Student: Which surface of the target does this nanobody cover? The target is a LytTR family DNA-binding domain-containing protein from Bacillaceae.

Target: MLKIEDIYFVYSQGAKVYFQTDENEYESKRKLYELEELLEKDFVRLNKSTLVNVSKISSMRMEKMGIMQILMDNDTTAHASRIYLKGLKKRLGIGRYT

Starting nanobody: QVQLQESGGGLVQAGGSLRLSCAASGSVTDISTMGWYRQAPGKLRELVAAITIRGRITYADSVKGRFTISRDNAKNTVYLQMNSLKAEDTAVYYCNAKIRLVGSKDDYWGQGTQVTVSS

The two are predicted to dock like this:
Amino acid sequence: MLKIEDIYFVYSQGAKVYFQTDENEYESKRKLYELEELLEKDFVRLNKSTLVNVSKISSMRMEKMGIMQILMDNDTTAHASRIYLKGLKKRLGIGRYT
Amino acid sequence: QVQLQESGGGLVQAGGSLRLSCAASGSVTDISTMGWYRQAPGKLRELVAAITIRGRITYADSVKGRFTISRDNAKNTVYLQMNSLKAEDTAVYYCNAKIRLVGSKDDYWGQGTQVTVSS
């Protein structure tokens, strides 16, 4: 049984959606937008294909071109695209929101 | 792709010291972990030391207290200071870089540098 606290990312690749844990990946039958709604308390969207578990974020670093590198507590890297940064920062309680 | 270039190997007497360096080039932005593995003739490749971009360090028990790993994130370079060398440290030392991303993980390896400890 897969627990929410074990999931680092939910992502789409090809026509399929996956839960990524520390060591394994599990396919979901739900679409990414459905999981975004169902998991809204624990996850936030980073880009068109990826949701991140906010409790597992270690740090963030701005990269060139307005892309944010997201470093997880297991050293996995993800990238947030510019249009999702405001929502991500609001969810994490950092920076000013306008 | 990541390219790794090791340097600093050589011949040293037991009790001596060597410092290895490994510089990463290419697509280095997402390198999370760099480290050193070694392989002696007839043996499997084994972890020696690893350091994450956040500075978390792991050592093999056989080298703990004698070897020190460090990392210059701005240069994407990892170093291994090897002190109190023993004959059993003789091996080819390989630099490793790990990239872990959403939906993928990759390991990159250098060509290796020989360390030989004579008695």
């Amino acid at each position: 049984m897969l627990k929410i606290e074990d999931i680092y990312f939910v992502y789409s690749q090809g026509a399929k959606v996956y839960f990524q844990t520390d060591e394994n990946e599990y396919e979901s039958k739900r679409k990414l937008y459905e999981l975004e709604e169902l998991l809204e308390k624990d996850f936030v969207r980073l880009n068109k294909s990826t949701l991140v578990n906010v409790s597992k974020i270690s740090s963030m670093r701005m990269e060139k071109m307005g892309i944010m590198q997201i470093l997880m507590d297991n050293d996995t890297t993800a990238h947030a695209s510019r249009i999702y940064l405001k929502g991500l920062k609001k969810r994490l309680g950092i920076g000013r929101y306008t | 792709q990541v390219q790794l270039q090791e340097s600093g190997g050589g011949l040293v007497q037991a009790g001596g010291s060597l410092r290895l360096s490994c510089a990463a080039s290419g697509s280095v932005t997402d390198i999370s972990t760099m480290g050193w593995y070694r392989q002696a003739p007839g043996k499997l490749r084994e972890l020696v030391a690893a350091i994450t971009i956040r500075g978390r360090i792991t050592y093999a028990d056989s080298v703990k207290g004698r070897f020190t790993i460090s990392r210059d994130n701005a240069k994407n370079t990892v170093y291994l200071q090897m002190n109190s060398l023993k004959a059993e440290d003789t091996a080819v030392y390989y630099c490793n870089a790990k990239i872990r991303l959403v939906g993928s993980k990759d390991d990159y390896w250098g060509q290796g540098t020989q360390v030989t400890v004579s008695s």

Tutor: Mostly strands. Binder CDR1 lies by the target's Gln69 and His79, CDR2 by Leu71 and Asp75, and CDR3 by Phe9, Tyr11 and Thr77. Numbering is sequential, not an antibody scheme. Every structure, and every verdict on binding, is computed rather than measured. Each trial edits the best binder so far, the template.

Student: The first trial makes S32N, T52R and V102A. Binder Ser32 and Thr52 touch target Asp75, while Val102 rests against target Phe9, Tyr11, Thr50 and Ala78. Is stronger binding predicted?

Tutor: No, predicted binding weakens. Binder Arg52 gains a salt bridge to target Asp75 as Arg56 loses its own. Ala102 keeps only Phe9 of that target patch, so lost nonpolar contact may contribute.

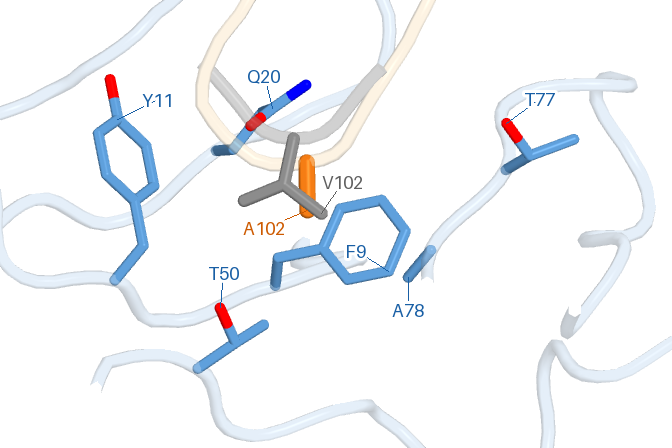
V102A by target Phe9 and Tyr11, with the old side chain gray, the new orange and the target blue. Throughout, dashed lines are the polar contacts of just the one model drawn; the text counts only contacts that most of the models share.

Student: Next come S32G, R54H and L101M. Binder Ser32 touches target Asp75, Arg54 engages Ser58, Leu71, Asp73 and Asp75, and Leu101 meets Gln20 and Thr77. Is binding preserved?

Tutor: Yes, essentially preserved in the prediction, and the template stays. Binder His54 keeps only target Leu71, and Arg56 loses its salt bridge. New hydrogen bonds, from binder Thr33 to target Asp75 and binder Asp30 to target Thr77, may compensate.

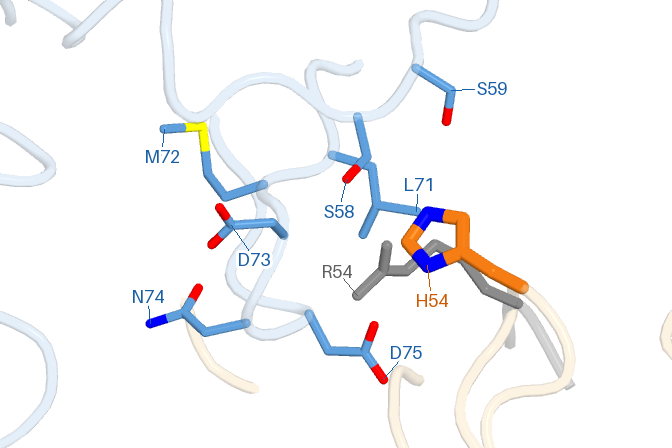
R54H near target Ser58, Leu71 and Asp75.

Student: Do V28T, T29D and V102G improve binding? Binder Val28 has no steady contact, Thr29 grazes target Arg61, Glu63 and Gln69, and Val102 covers the Phe9 patch.

Tutor: No, predicted binding is far worse, with no reliable placement on the target. Glycine would leave the patch bare, and binder Asp29 might repel target Glu63.

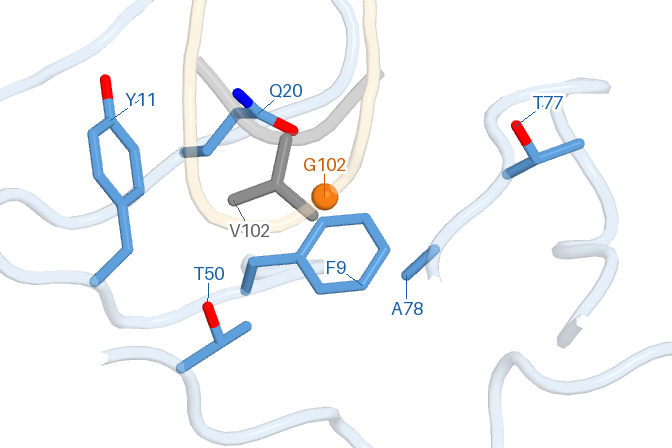
V102G by target Phe9, Tyr11 and Ala78.

Student: What is your estimate for S32K and L101Y? Binder Ser32 lies against target Asp75, and Leu101 against Thr77, its backbone bonding to Gln20.

Tutor: They weaken binding, by this estimate, and the arrangement is uncertain. Lysine could complement an aspartate, but both replacements may be too bulky.

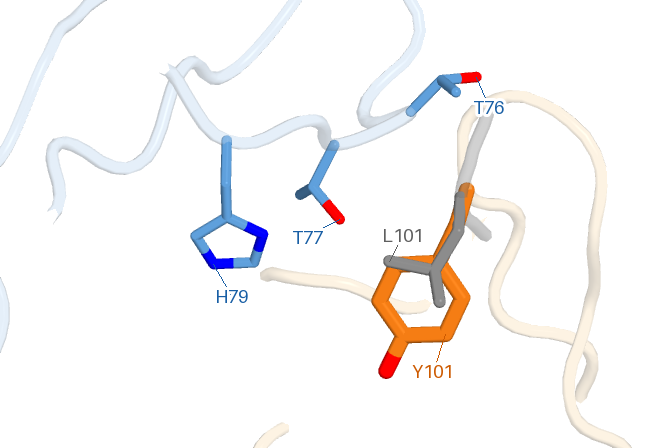
L101Y near target Thr77 and His79.

Student: Take I53V, R100K and V102P. Binder Ile53 touches target Leu71, Arg100 touches Thr76 and pairs backbones with Thr77, and Val102 covers the Phe9 patch. Does stronger binding result?

Tutor: Yes, it is predicted to, and this becomes the template. Those contacts persist and binder Val53 also reaches target Asp75, though binder Leu101 loses its bond to Gln20. Proline may stiffen CDR3 while covering the same patch, but its share cannot be separated.

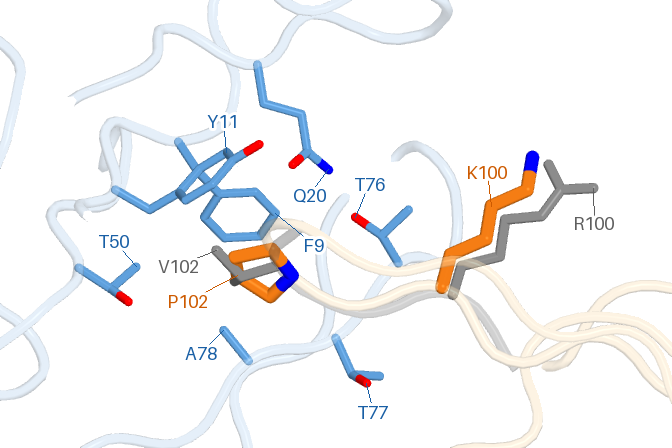
V102P and R100K by target Phe9, Tyr11 and Thr76.

Student: Is binding preserved with T29S, R56I and L101F? Binder Thr29 now bonds through its backbone to target Gln69, Arg56 forms a salt bridge with Asp75, and Leu101 touches Thr77.

Tutor: No, predicted binding drops sharply, leaving no trustworthy model. Isoleucine cannot make the salt bridge, and phenylalanine may crowd the target's strand.

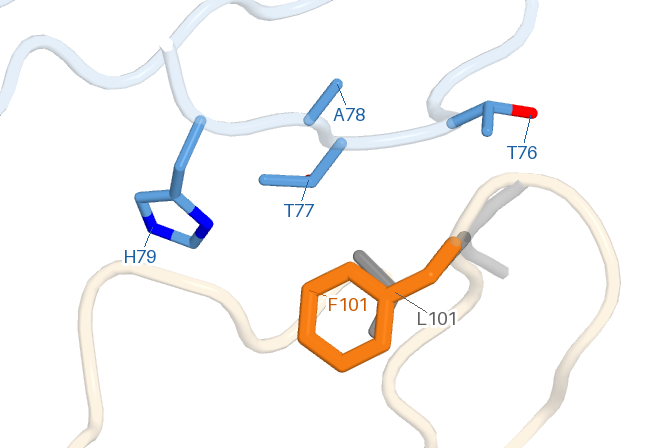
L101F near target Thr77 and His79.

Student: Do D30K and S32F improve binding? Binder Asp30 hydrogen-bonds to target Gln69, Thr77 and His79, close to the like-charged Glu63. Ser32 touches target Asp75.

Tutor: No, they are predicted to make it much worse, with no settled fit. Lysine would remove the repulsion but cannot accept hydrogen bonds as aspartate does, and phenylalanine may lack room.

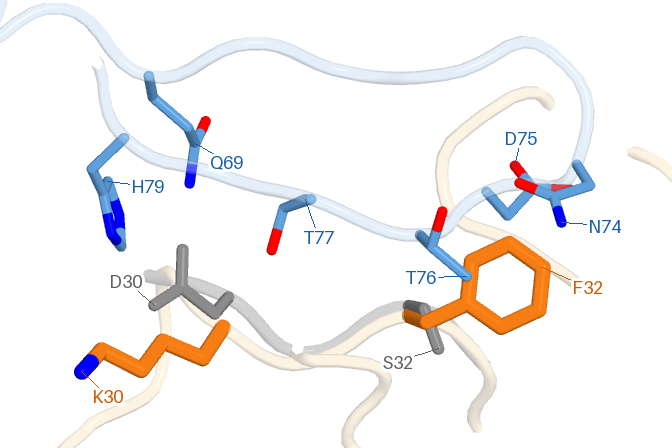
D30K and S32F laid onto the template's pose, near target Gln69, Asp75 and His79.

Student: How would you judge R56H and P102Y? Binder Arg56 pairs with target Asp75, and Pro102 sits on the Phe9 patch.

Tutor: They weaken binding greatly, by this estimate, and the binder's position is unresolved. Histidine is shorter than arginine and mostly uncharged, while tyrosine may overfill the patch.

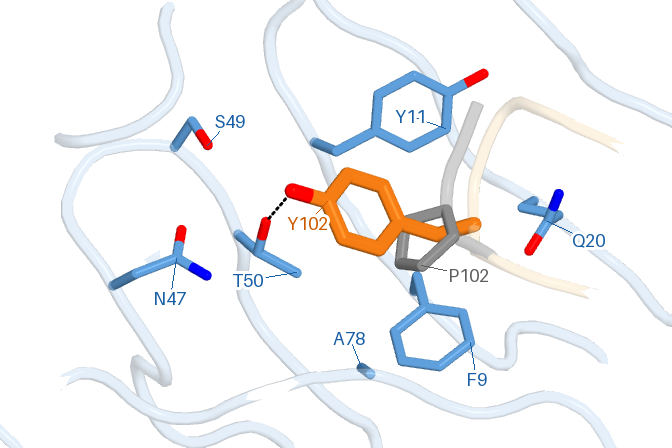
P102Y by target Phe9, Tyr11 and Thr50.

Student: Do T29S and T33S bring stronger binding? Binder Thr29 has its backbone bond to target Gln69, and Thr33 has no lasting contact.

Tutor: Yes, stronger binding is predicted, and both enter the template. Each loses a methyl group, but the contacts are unchanged and do not explain the gain. The earlier loss involving T29S therefore probably came from its companions.

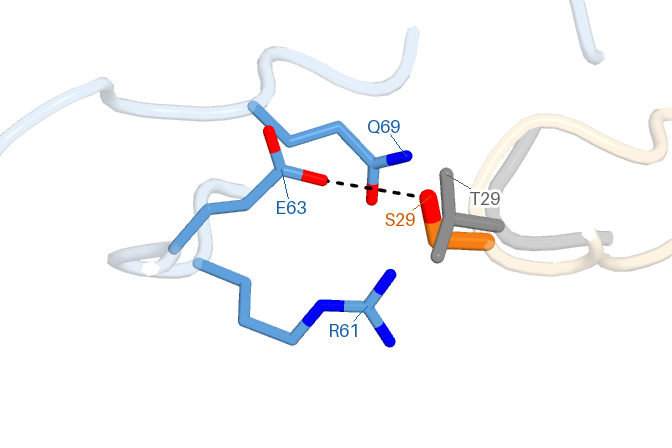
T29S near target Arg61, Glu63 and Gln69.

Student: Does binding survive V53T, R56P and K105R? Binder Val53 touches target Leu71 and Asp75, Arg56 pairs with Asp75, and Lys105 brushes Glu23.

Tutor: It is greatly reduced in the prediction. Binder Thr53 only skims its partners, Pro56 makes no steady contact, Arg105 stays peripheral, and Arg54 lets go of target Ser58. A more polar residue at 53 and a proline at 56 probably loosen CDR2.

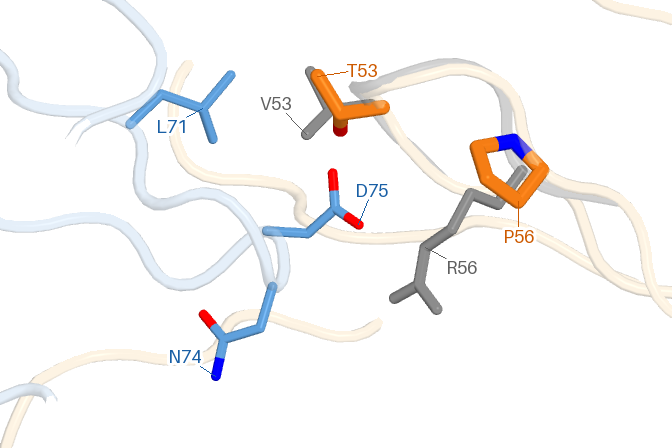
V53T and R56P near target Leu71 and Asp75.

Student: Do R54M, P102K and G103H improve binding? Binder Arg54 spans target Ser58, Leu71, Asp73 and Asp75, Pro102 covers the Phe9 patch, and the Gly103 backbone bonds to Gln13 and Gln20.

Tutor: No, predicted binding is far worse, without a dependable structure. Methionine gives up arginine's hydrogen bonds, lysine brings charge to a largely nonpolar patch, and histidine may hinder the backbone's approach.

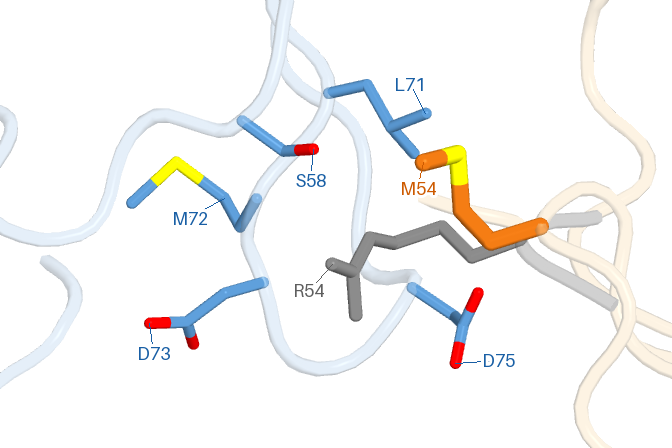
R54M laid onto the template's pose, near target Ser58, Leu71 and Asp73.

Student: What do you expect from D30N, R56H and K100Y? Binder Asp30 bonds to target Gln69 and His79, Arg56 pairs with Asp75, and Lys100 lies along Thr76 and Thr77.

Tutor: Much weaker binding, by this estimate. Binder Tyr100 keeps the old contacts, but Asn30 loses target Gln69 and His56 hardly reaches Asp75. Those polar losses are the likelier cause.

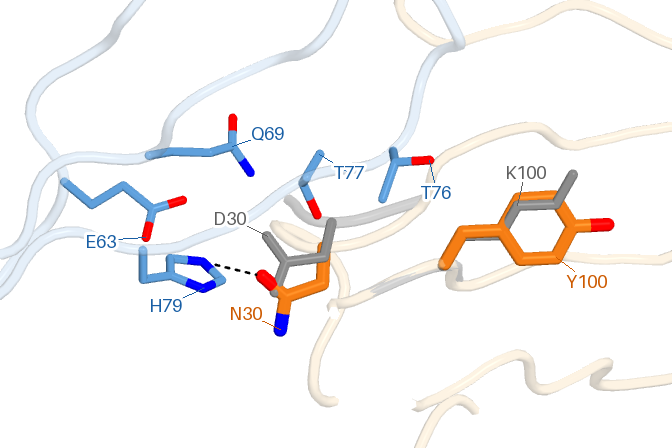
D30N and K100Y near target Gln69, Thr76 and His79.

Student: Do L101W, P102Y and G103Y give stronger binding? Binder Leu101 touches target Thr77, Pro102 the Phe9 patch, and Gly103 Gln13 and Gln20.

Tutor: No, predicted binding weakens severely, and no convincing complex emerges. Consecutive aromatic side chains probably cannot fit where the loop runs so close to the target.

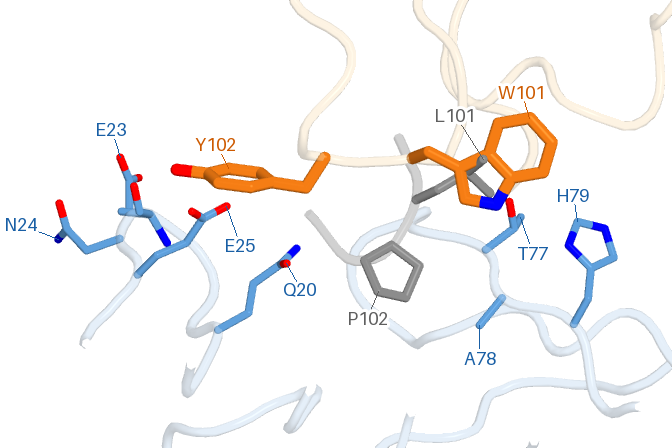
P102Y and L101W laid onto the template's pose, near target Gln20, Thr77 and Ala78.

Student: Is binding preserved with K100R, L101G and S104R? Binder Lys100 lies along target Thr76 and Thr77, Leu101 touches Thr77, and Ser104 has no steady partner.

Tutor: Preserved and improved, the prediction says, so all three join the template. Binder Arg100 keeps the same contacts, and Arg104 finds no lasting ones. Gly101 regains the backbone bond to target Gln20, and Ser32 bonds to the backbone of target Asp75. Glycine may let the loop settle closer, though no variant isolates it.

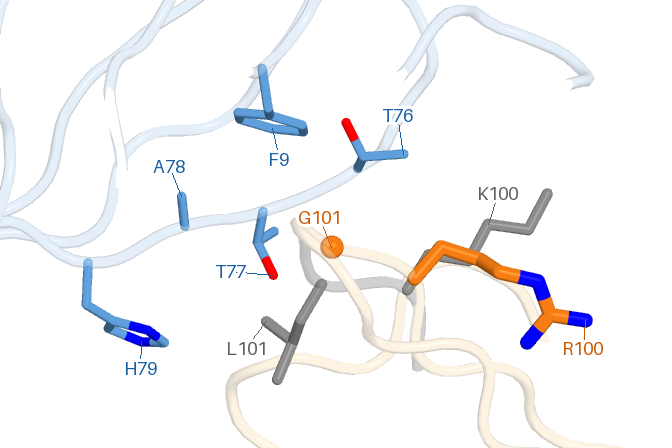
L101G and K100R near target Thr76 and Thr77.

Student: Do S29Y, S32R and P102L improve binding? Binder Ser29 bonds to target Gln69, Ser32 to the Asp75 backbone, and Pro102 covers the Phe9 patch.

Tutor: No, the prediction is far worse, and the docking is doubtful. All three add bulk at close contacts, so crowding is plausible.

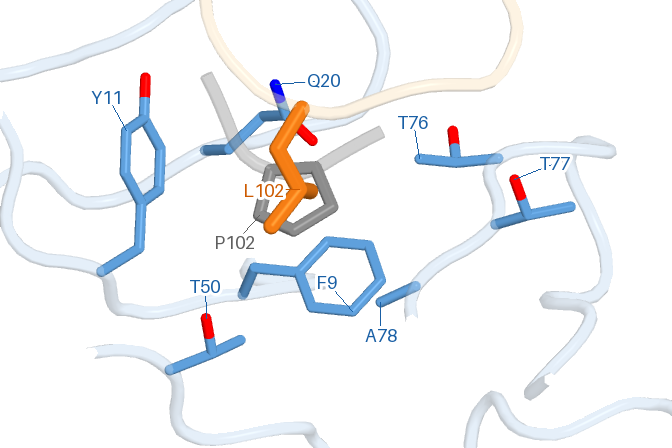
P102L by target Phe9, Tyr11 and Ala78.

Student: What is your estimate for S32D, T52V and G101I? Binder Ser32 and Thr52 hydrogen-bond to target Asp75, and Gly101 to Gln20.

Tutor: They weaken binding greatly, by this estimate, with no clear binding mode. Binder Asp32 would face a like charge, Val52 lacks the bonding hydroxyl, and Ile101 may constrain the loop.

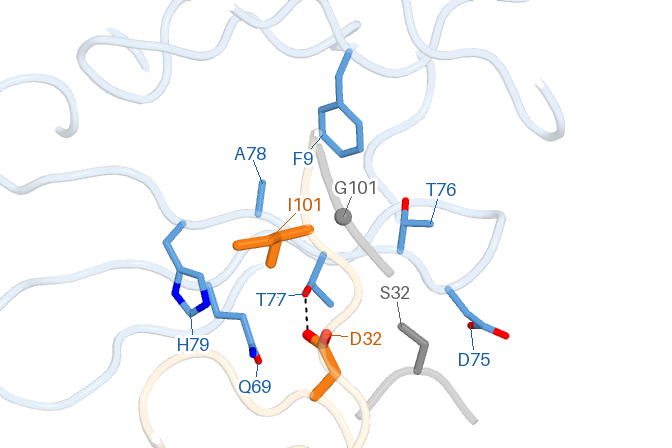
G101I and S32D near target Asp75 and Thr77.

Student: Do T52K, G101L and P102I bring stronger binding? Binder Thr52 bonds to target Asp75, Gly101 to Gln20, and Pro102 lies on the Phe9 patch.

Tutor: No, predicted binding falls steeply, and the placement is unreliable. Earlier templates accommodated Leu101, so I suspect the long lysine or the larger residue at 102.

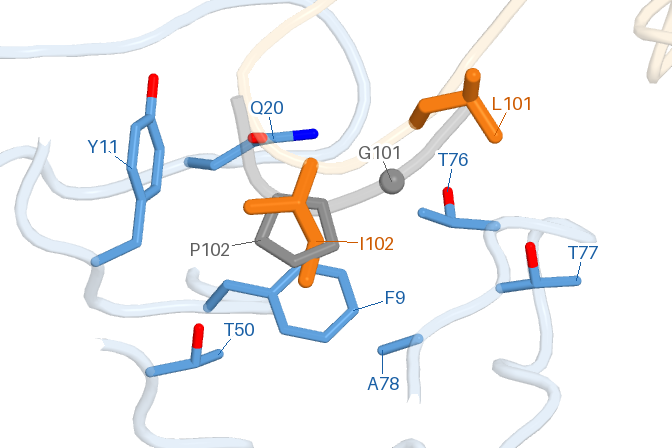
P102I and G101L by target Phe9, Tyr11 and Thr77.

Student: Is binding preserved with D30E and P102W? Binder Asp30 bonds to target Gln69 and His79, and Pro102 occupies the Phe9 patch.

Tutor: No, it is predicted to be far lower, with no credible fit. Glutamate keeps the charge but may overshoot its partners, and tryptophan is probably too large.

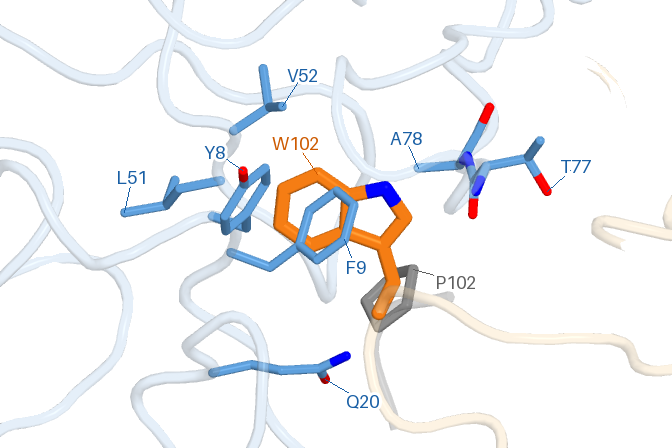
P102W laid onto the template's pose, near target Phe9, Gln20 and Ala78.

Student: Do V53T, R54Y and G103R improve binding? Binder Val53 touches target Leu71 and Asp75, Arg54 stretches from Ser58 to Asp75, and Gly103 bonds to Gln13 and Gln20.

Tutor: No, predicted binding is much worse, and the geometry is uncertain. The CDR2 edits may disturb the fit around target Leu71, while arginine may crowd CDR3.

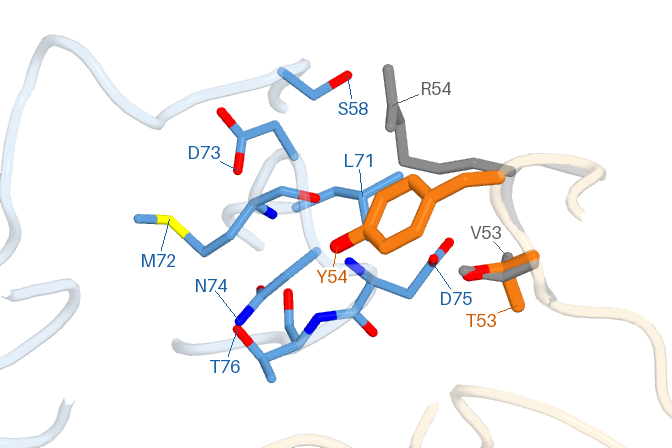
R54Y and V53T laid onto the template's pose, near target Ser58, Leu71 and Asp75.

Student: Which design comes out best?

Tutor: The one carrying T29S, T33S, I53V, L101G, V102P and S104R, with position 100 back at arginine. It is predicted to bind far better than the start, with a confidently modelled interface.

Final nanobody: QVQLQESGGGLVQAGGSLRLSCAASGSVSDISSMGWYRQAPGKLRELVAAITVRGRITYADSVKGRFTISRDNAKNTVYLQMNSLKAEDTAVYYCNAKIRGPGRKDDYWGQGTQVTVSS

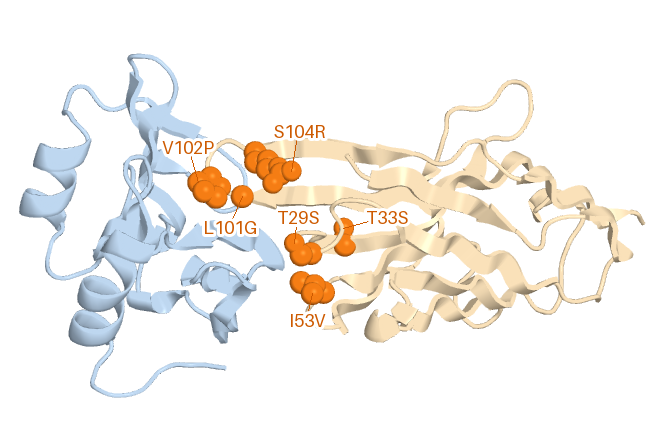
The final complex, target pale blue and binder pale orange, with side chains that differ from the start as orange spheres.

Student: So what does this target want from a binder?

Tutor: The predictions favor a close fit with little added bulk, though grouped edits make each position's role an inference. In CDR3, they favor compact, nonpolar Pro102 on the target's Phe9, Tyr11, Thr50 and Ala78. Flanking glycines bond through their backbones to target Gln20, and position 100, arginine or lysine, pairs backbones with target Thr77.

Around target Asp75, they favor the binder's small hydroxyl-bearing Ser32 and Thr52 and positively charged Arg56, with nonpolar Val53 against target Leu71. Binder Arg54 adds hydrogen bonds, although a histidine variant holds level. In CDR1, they favor Ser29 by target Gln69, and Asp30 bonding to Gln69 and His79 despite nearby Glu63.

They disfavor aromatics at binder positions 101 to 103, anything larger than valine or proline at 102, stripping that position to alanine or glycine, bulk or charge at 32, and replacing Asp30 or Arg56.